# Minibinder design against a DUF1877 family protein

Target, a DUF1877 family protein from Thermomonosporaceae: MGVIFEYFRAADRDTARARLLSTPYGTPEPAVDAVDTKGYDPFVVMGRLMALVLNRPWSPDLVSEEIIWPEEPYPENEEDLPEDSPWNSGVVLVELPASFRDAFADVDDYALPWIADQWHRIEELDGGVDAGLALDFIEEFVAFTRRAEQAGDRLYCLMVA

Starting minibinder, 87 residues: DDDDDDDEDREYLRIIDEFRKEAYEARNDPEEKQKLRRKILREILKVRRGARKTEAQQWFIYHLWLLLIYFDDDDDRFFRRFFARRR

Structure prediction before any mutation:
């Protein structure tokens, strides 16, 4: 199985982190409003989509996510990482910048078919997604970001490896 | 200095090549694949936690994400991505 990237909205990072109260030993609490993906990471795959939405080239600093769980410092010496460390759990939670939400929420719906046509062709998707399926996903994701913007929520990405 | 950048790039290339070799060795073992996915993810997060990222570190993170994406390639992968459950 692959890495799951679940994008969800929450009012703040404390609310978002509350989903992980039983982690690493239990499953995260379900999100109220989320878009689940397999392999659409926020930095490369979704970052390239954000770049297309903004009509600019992708760059490595476009998405500036912040790790908000685990809260423990990453140890300076990885040899000291306990087997039961949250850093060994395969679960990570990041907070996405407001600019990520706003880019998608503010996009012109008229542009979405063109964006989908370009995005489904990116090397990182490796031909596994046709333009119609890409458009369906993008419409879903845009609608989700608009719900977040309207509520004043931030976006988070829960990663499960 | 240009020499320092070249040394950093060579070290990052070496790490990526080692992960590719590990991915090949793990290709038929789901538990080893999961362990490797977690290891690659940890490496990404280690570099991403840094306050300031050099151009070489940004290139390194990009390629680690690519590894994670391609290593995690499963026949139904993209289909599942499009129909992942919503809340």
């Amino acid at each position: 199985m692959g890495v799951i990237f679940e994008y969800f909205r929450a009012a703040d990072r404390d609310t978002a982190r509350a989903r992980l109260l039983s982690t690493p030993y239990g499953t995260p609490e379900p999100a109220v409003d989320a878009v689940d993906t397999k392999g659409y990471d926020p930095f490369v795959v979704m970052g390239r989509l954000m770049a297309l939405v903004l009509n600019r080239p992708w760059s490595p600093d476009l998405v500036s996510e912040e790790i908000i769980w685990p809260e423990e410092p990453y140890p300076e010496n990885e040899e000291d990482l306990p087997e039961d460390s949250p850093w060994n759990s395969g679960v990570v939670l990041v907070e996405l910048p407001a600019s990520f939400r706003d880019a998608f929420a503010d996009v012109d719906d008229y542009a979405l078919p063109w964006i989908a046509d370009q995005w489904h062709r990116i090397e990182e998707l490796d031909g596994g997604v046709d333009a119609g399926l890409a458009l369906d996903f993008i419409e879903e994701f845009v609608a989700f970001t608009r719900r977040a913007e309207q509520a004043g929520d931030r976006l988070y990405c829960l990663m499960v490896a | 200095d240009d020499d320092d950048d070249d040394d950093e790039d060579r070290e990052y290339l070496r790490i990526i090549d080692e992960f590719r070799k590990e991915a090949y060795e793990a290709r038929n073992d789901p538990e080893e694949k999961q362990k490797l996915r977690r290891k690659i993810l940890r490496e990404i997060l280690k570099v991403r936690r840094g306050a300031r990222k050099t151009e070489a570190q940004q290139w390194f993170i990009y390629h680690l994400w690519l590894l994670l994406i391609y290593f995690d390639d499963d026949d139904d992968r993209f289909f599942r991505r499009f129909f992942a459950r919503r809340r």

The binder meets the target mainly through its second and third helices. Helix 2 runs past the target's Ile67, Tyr74, Trp87 and Val92, while helix 3 covers its Val3, Phe5, Phe43, Val44 and Trp58. Acidic target residues, including Asp41, Glu65 and Glu124, lie among these hydrophobic groups. All structures and outcomes here come from modelling, and none has been checked by experiment.

Each design makes a replacement in the running best, initially the starting binder, and is compared with it.

1. K46I is predicted to be neutral. Binder Lys46, in helix 2, rests against the target's Tyr74 and forms a salt bridge with its Glu78. Isoleucine keeps only the tyrosine contact, which suggests that the charge pair adds little overall. Lys46 stays.

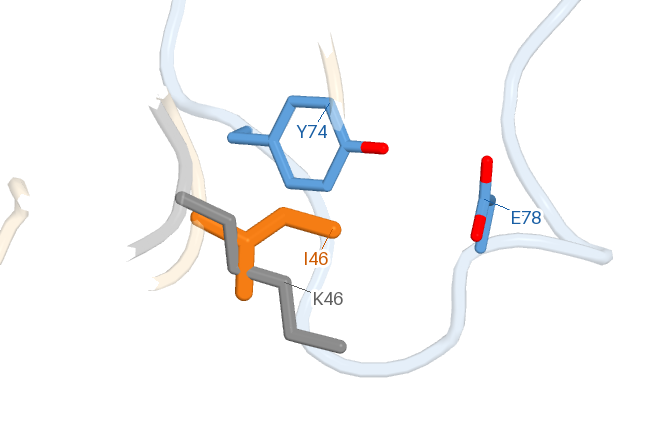
K46I beside target Tyr74 and Glu78, with the old side chain gray, the new one orange and target residues blue. These views use one predicted model apiece and draw its polar contacts as dashes; the discussion ignores those that don't recur across predictions.

2. With W65Y, predicted affinity is higher. Binder Trp65, in helix 3, sits among the target's Phe5, Asp41, Phe43, Val44 and Met159. Tyrosine gives up Phe5, keeps the rest and adds a hydrogen bond to target Glu65. Binder Arg48 also reaches target Ile67, and binder Trp59 meets target Trp58 and Pro60. An aromatic ring with a polar tip seems to suit this partly hydrophobic, partly acidic site. This design becomes the running best.

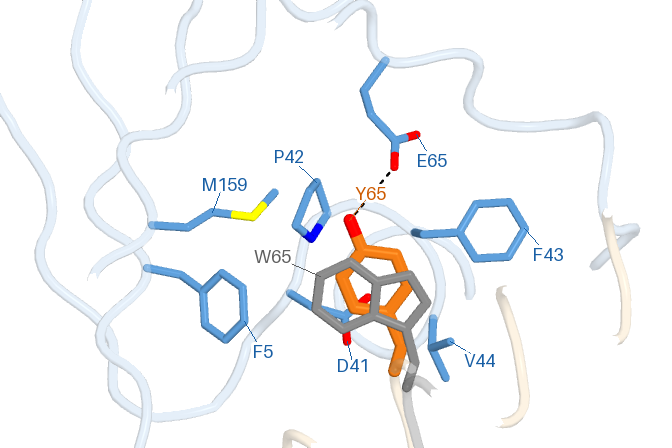
W65Y among target Phe5, Asp41, Phe43, Val44, Glu65 and Met159.

3. The modelled interface deteriorates with I61K. Binder Ile61, in helix 3, lies against target Phe43. Lysine keeps that contact and forms a salt bridge with target Glu65, but binder Arg48 loses its own contact with Phe43. The new charge pair and a few contacts gained along helix 2 apparently do not repay the loss of a branched hydrocarbon beside the ring. Ile61 is retained.

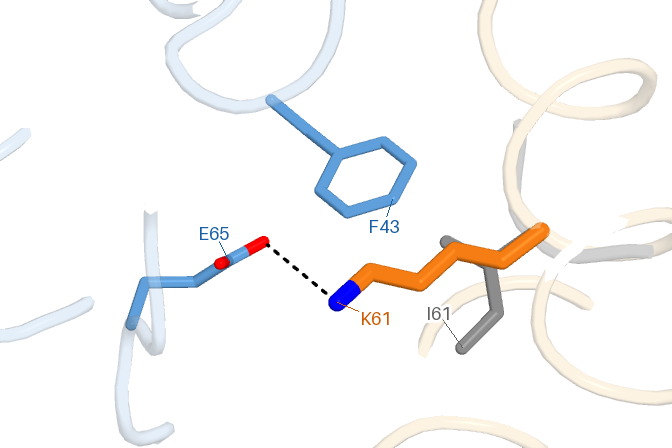
I61K with target Phe43 and Glu65.

4. Q58K leaves predicted affinity about the same. Binder Gln58, in helix 3, touches target Pro60, and lysine adds a salt bridge to the neighbouring Asp61. Charge pairs at the edge of an interface compete with water, which may explain the lack of benefit. The replacement is not kept.

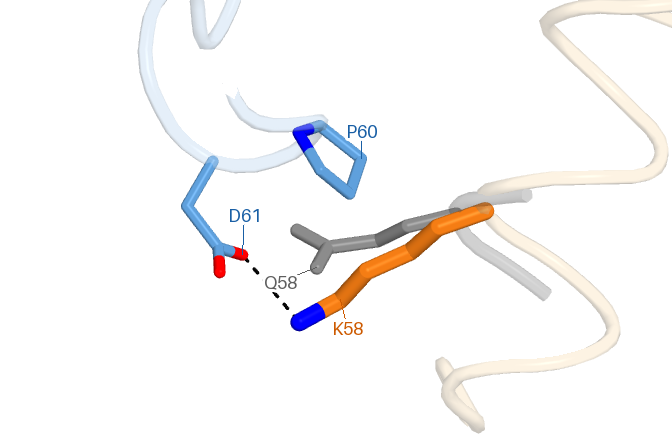
Q58K beside target Pro60 and Asp61.

5. R87H makes no appreciable difference to the modelled interface. This is the binder's last residue, in a loop, and neither arginine nor histidine makes lasting contact with the target. The running best is unchanged.

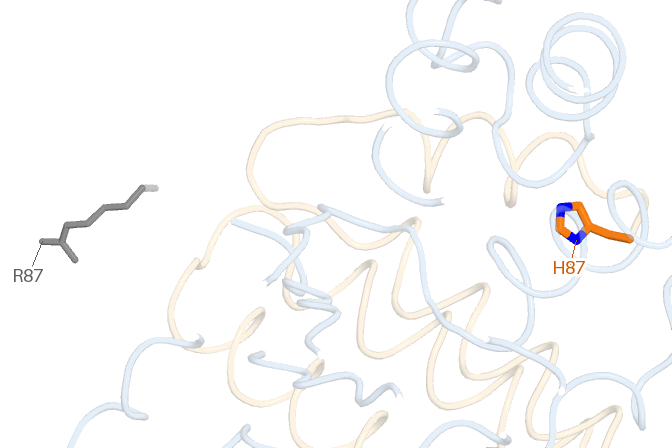
R87H, with the old binder laid onto the new pose and no target residue near enough to draw.

6. Predicted affinity is lower with R37E. Binder Arg37, in helix 2, lies against Gly2 at the target's N-terminus. Glutamate keeps this contact and also reaches target Val3, so lost contacts do not explain the result. A negative charge may be unwelcome against such an acidic target. Arg37 stays.

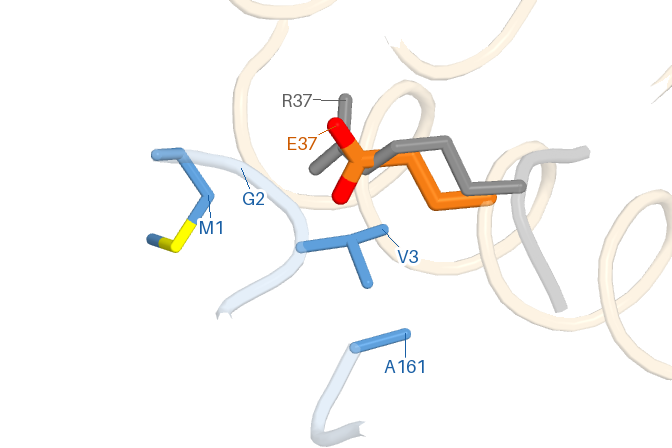
R37E near target Met1, Gly2, Val3 and Ala161.

7. I69F is predicted to be strongly deleterious. Binder Ile69, in helix 3, fits against the target's Gly39 and Asp41, and phenylalanine extends to Val45 as well. However, binder Tyr65 loses its hydrogen bond to target Glu65, and binder Arg48 leaves target Ile67. The larger ring probably disturbs the seating of the helix, costing more than its extra reach provides. It is discarded.

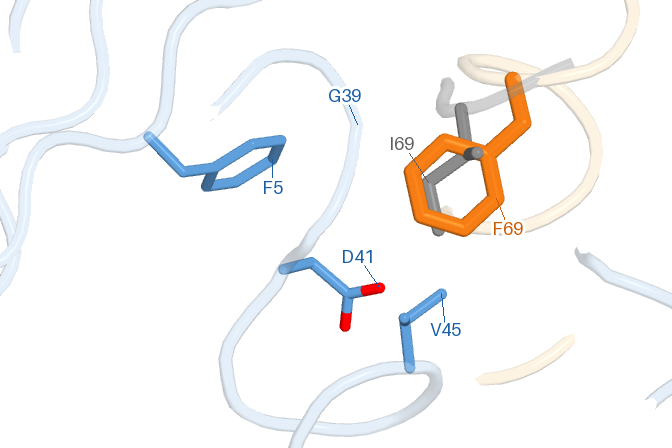
I69F with target Phe5, Gly39, Asp41 and Val45.

8. For F83W, the prediction is neutral. Binder Phe83, in helix 4, has no persistent target contact, and tryptophan only grazes target Asp36. Extra bulk this far from the main interface seems to offer little, and Phe83 remains.

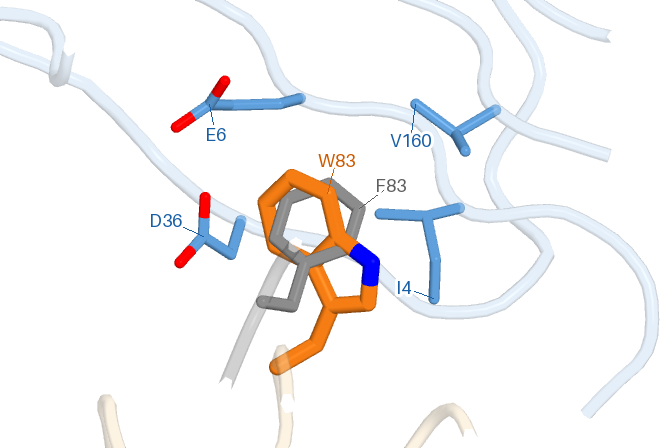
F83W near target Ile4, Glu6, Asp36 and Val160, with the old binder laid onto the new pose.

9. L68E makes predicted affinity much lower. Binder Leu68, in helix 3, makes a hydrophobic contact with target Val3, which glutamate almost entirely loses. Binder Ile69 also moves from target Gly39 toward Val45, and binder Arg48 leaves target Phe43. A carboxylate is a poor partner for valine and is likely to be costly to shield from water. Leu68 is kept.

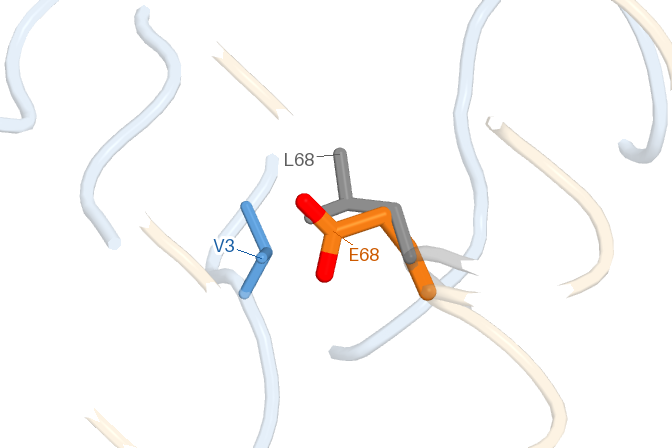
L68E beside target Val3.

10. The modelled interface deteriorates sharply with L66A. Binder Leu66, in helix 3, leans on target Glu124. Alanine makes no lasting target contact, and the binder shifts its pose. Leucine therefore appears to help hold the helix in place, even though its partner is a charged residue. The replacement is dropped.

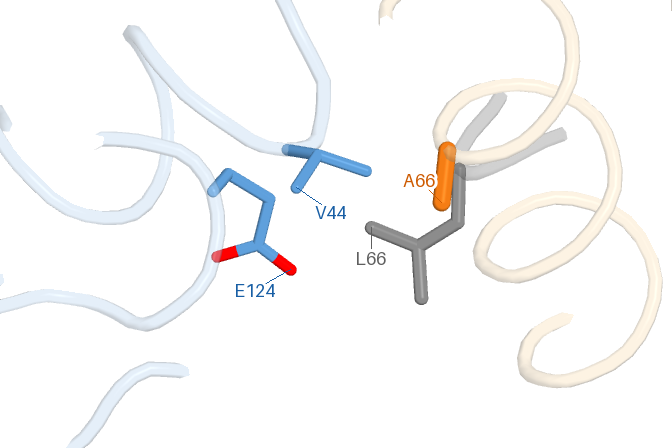
L66A with target Val44 and Glu124.

11. Y65H is strongly deleterious in the prediction. Histidine still touches the target's Asp41, Phe43 and Val44, but lacks binder Tyr65's contact with Met159 and its hydrogen bond to target Glu65. The smaller, more polar ring probably neither covers the hydrophobic surface well nor reaches the glutamate. Tyr65 stays.

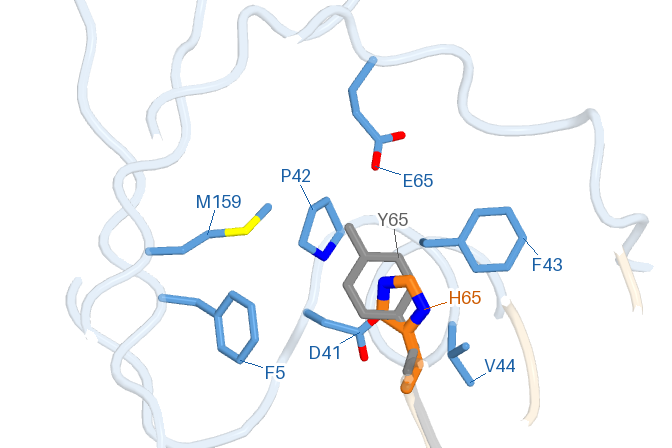
Y65H among target Phe5, Asp41, Phe43, Val44, Glu65 and Met159.

12. With L68P, predicted affinity is far lower. Proline still touches target Val3, as binder Leu68 does, but contacts change elsewhere on helix 3. Binder Trp59 leaves target Trp58 and Pro60, and binder Tyr65 trades target Val44 for Phe5. Proline cannot donate a backbone hydrogen bond, so a distorted helix is a likely cause. It is not carried forward.

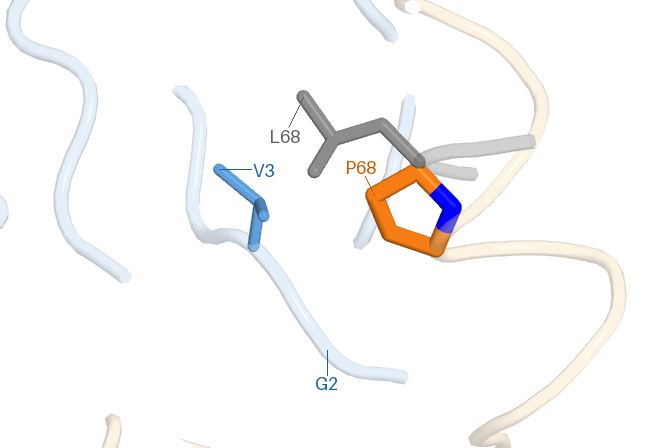
L68P beside target Gly2 and Val3.

13. L66F is predicted to be deleterious. Phenylalanine keeps binder Leu66's contact with target Glu124, but the adjacent binder Tyr65 loses target Val44. Taken with the alanine result, this suggests a space that leucine fills well, where a smaller group gives no support and a larger one displaces its neighbour. Leu66 remains.

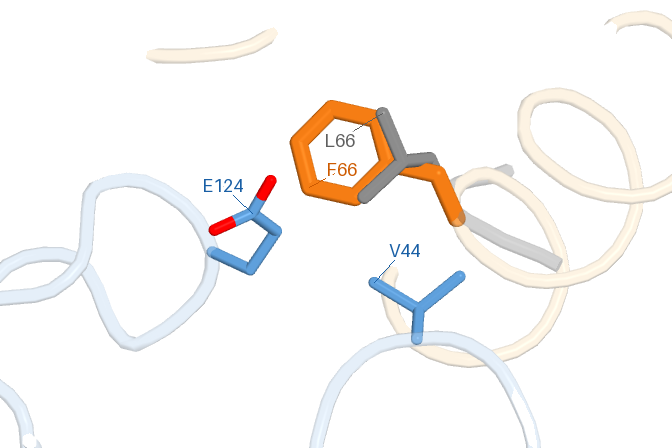
L66F with target Val44 and Glu124.

14. Predicted affinity is essentially unchanged by F83S. Like binder Phe83, serine stays clear of the target. With tryptophan also neutral, side-chain size at this helix 4 position seems to matter little to the interface. The running best stands.

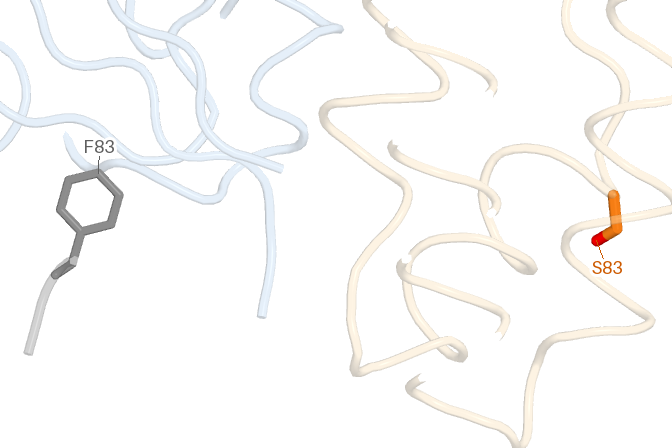
F83S, with the old binder laid onto the new pose and no target residue within drawing range.

15. The modelled interface improves with R48I. Binder Arg48, in helix 2, touches the target's Phe43, Glu65 and Ile67 and forms a salt bridge with that glutamate. Isoleucine loses the bridge and Phe43 but stays against Glu65 and Ile67. Along the same helix, binder Arg38 gains contact with target Ser89, binder Leu41 gains target Gly90, and binder Arg49 exchanges target Trp87 for Tyr74. A compact hydrophobic group may suit Ile67 better and let the helix settle, while sparing the cost of partly burying a charge. This design, carrying W65Y/R48I, becomes the running best.

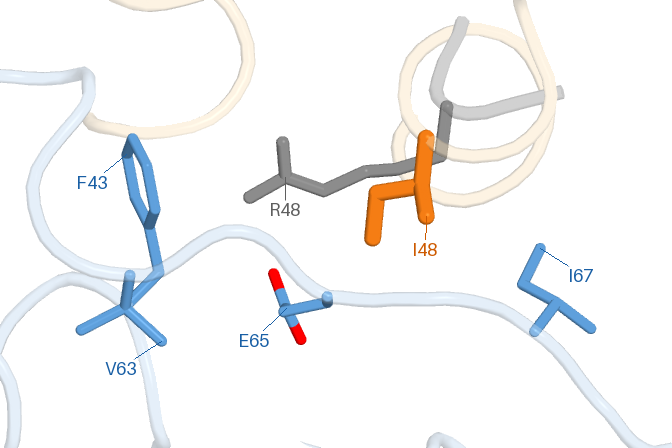
R48I with target Phe43, Val63, Glu65 and Ile67.

16. Y65T gives lower predicted affinity. In the running best, binder Tyr65 touches the target's Phe5, Asp41, Phe43 and Val44 and hydrogen-bonds to its Glu65. Threonine reaches only Asp41 and Val44. Binder Tyr62 also loses contact with target Phe43 and a hydrogen bond to target Arg48. A hydroxyl on so short a side chain apparently cannot stand in for tyrosine, which is retained.

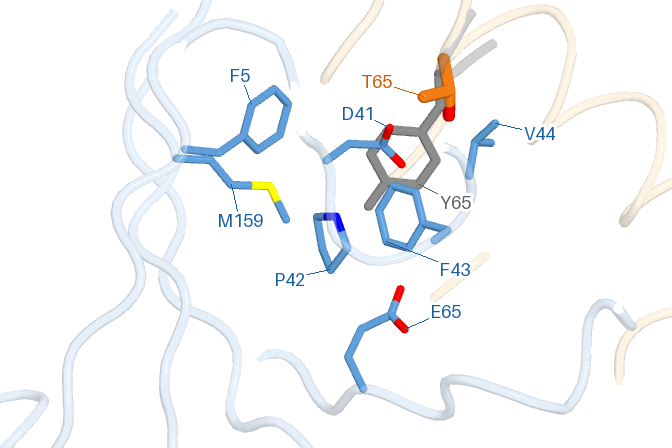
Y65T among target Phe5, Asp41, Phe43, Val44, Glu65 and Met159.

17. Y65W, which restores the starting residue with binder Ile48 now present, is predicted to be deleterious. Tryptophan covers much the same surface as tyrosine and adds target Met159, but makes no hydrogen bond to target Glu65. Binder Tyr62 loses its bond to target Arg48, and binder Leu41 leaves target Gly90. Tyrosine is favored with either residue at binder position 48, suggesting that its well-placed hydroxyl matters more than a bigger ring. Tyr65 stays.

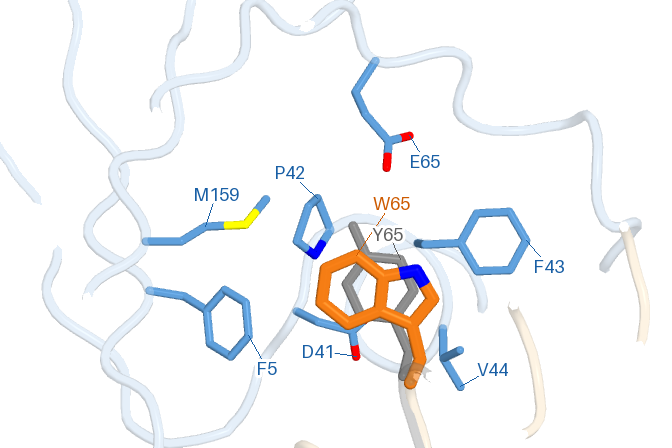
Y65W among target Phe5, Asp41, Phe43, Val44, Glu65 and Met159.

18. R38K has a neutral predicted effect. Binder Arg38, in helix 2, lies along the target's Ser89 and Gly90 and hydrogen-bonds to the backbone of Ser89 and Ala161. Lysine keeps the surface contacts and the positive charge without those bonds, so they appear dispensable. The running best keeps Arg38.

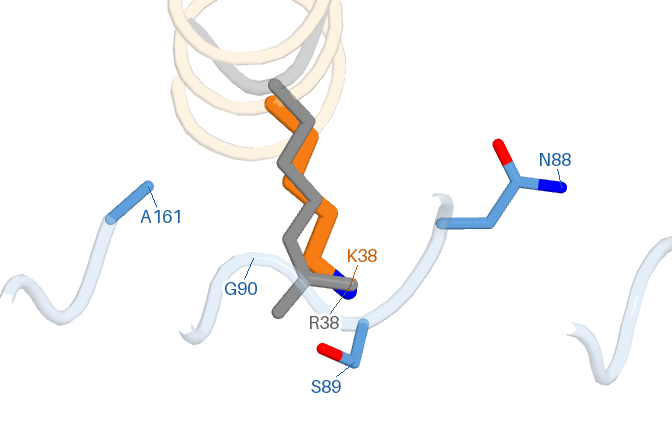
R38K near target Asn88, Ser89, Gly90 and Ala161.

The best design overall is design 15, carrying W65Y/R48I. Its interface is modelled with confidence, and its predicted affinity is much higher than that of the starting binder.

Final sequence: DDDDDDDEDREYLRIIDEFRKEAYEARNDPEEKQKLRRKILREILKVIRGARKTEAQQWFIYHLYLLLIYFDDDDDRFFRRFFARRR

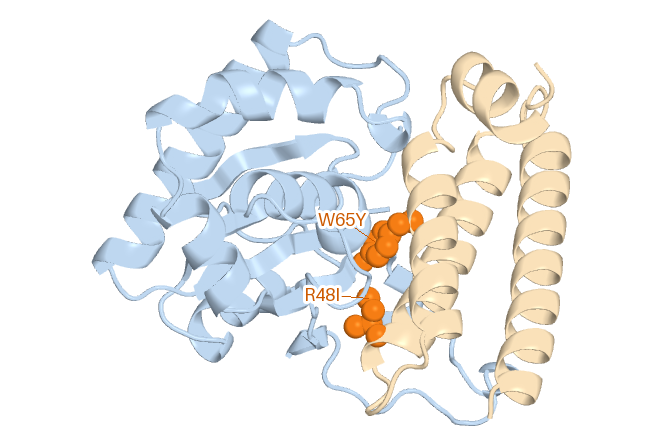
The final complex, with the target pale blue, the binder pale orange and the side chains that differ from the start as orange spheres.

Against this target, the predictions favor a closely fitted helix 3. Binder position 65 does best with tyrosine, which lies against the target's Phe5, Phe43 and Val44 while hydrogen-bonding to its Glu65; tryptophan, histidine and threonine all fall short. Around it, medium-sized aliphatic residues are preferred: Ile61 against target Phe43, Leu66 against target Glu124, Leu68 against target Val3 and Ile69 against target Gly39. Binder Tyr62 and Tyr70 add hydrogen bonds around target Glu124, though neither is varied here.

On helix 2, the predictions favor isoleucine over arginine at position 48, beside target Ile67, and arginine over glutamate at 37. Binder Leu41 and Leu45, also unvaried, cover target Val92. Positions 38, 46, 58, 83 and 87 tolerate the replacements tried, and adding a salt bridge brings no predicted gain at either 58 or 61. The changes to avoid are lysine at 61, glutamate or proline at 68, alanine at 66, and phenylalanine at 66 or 69.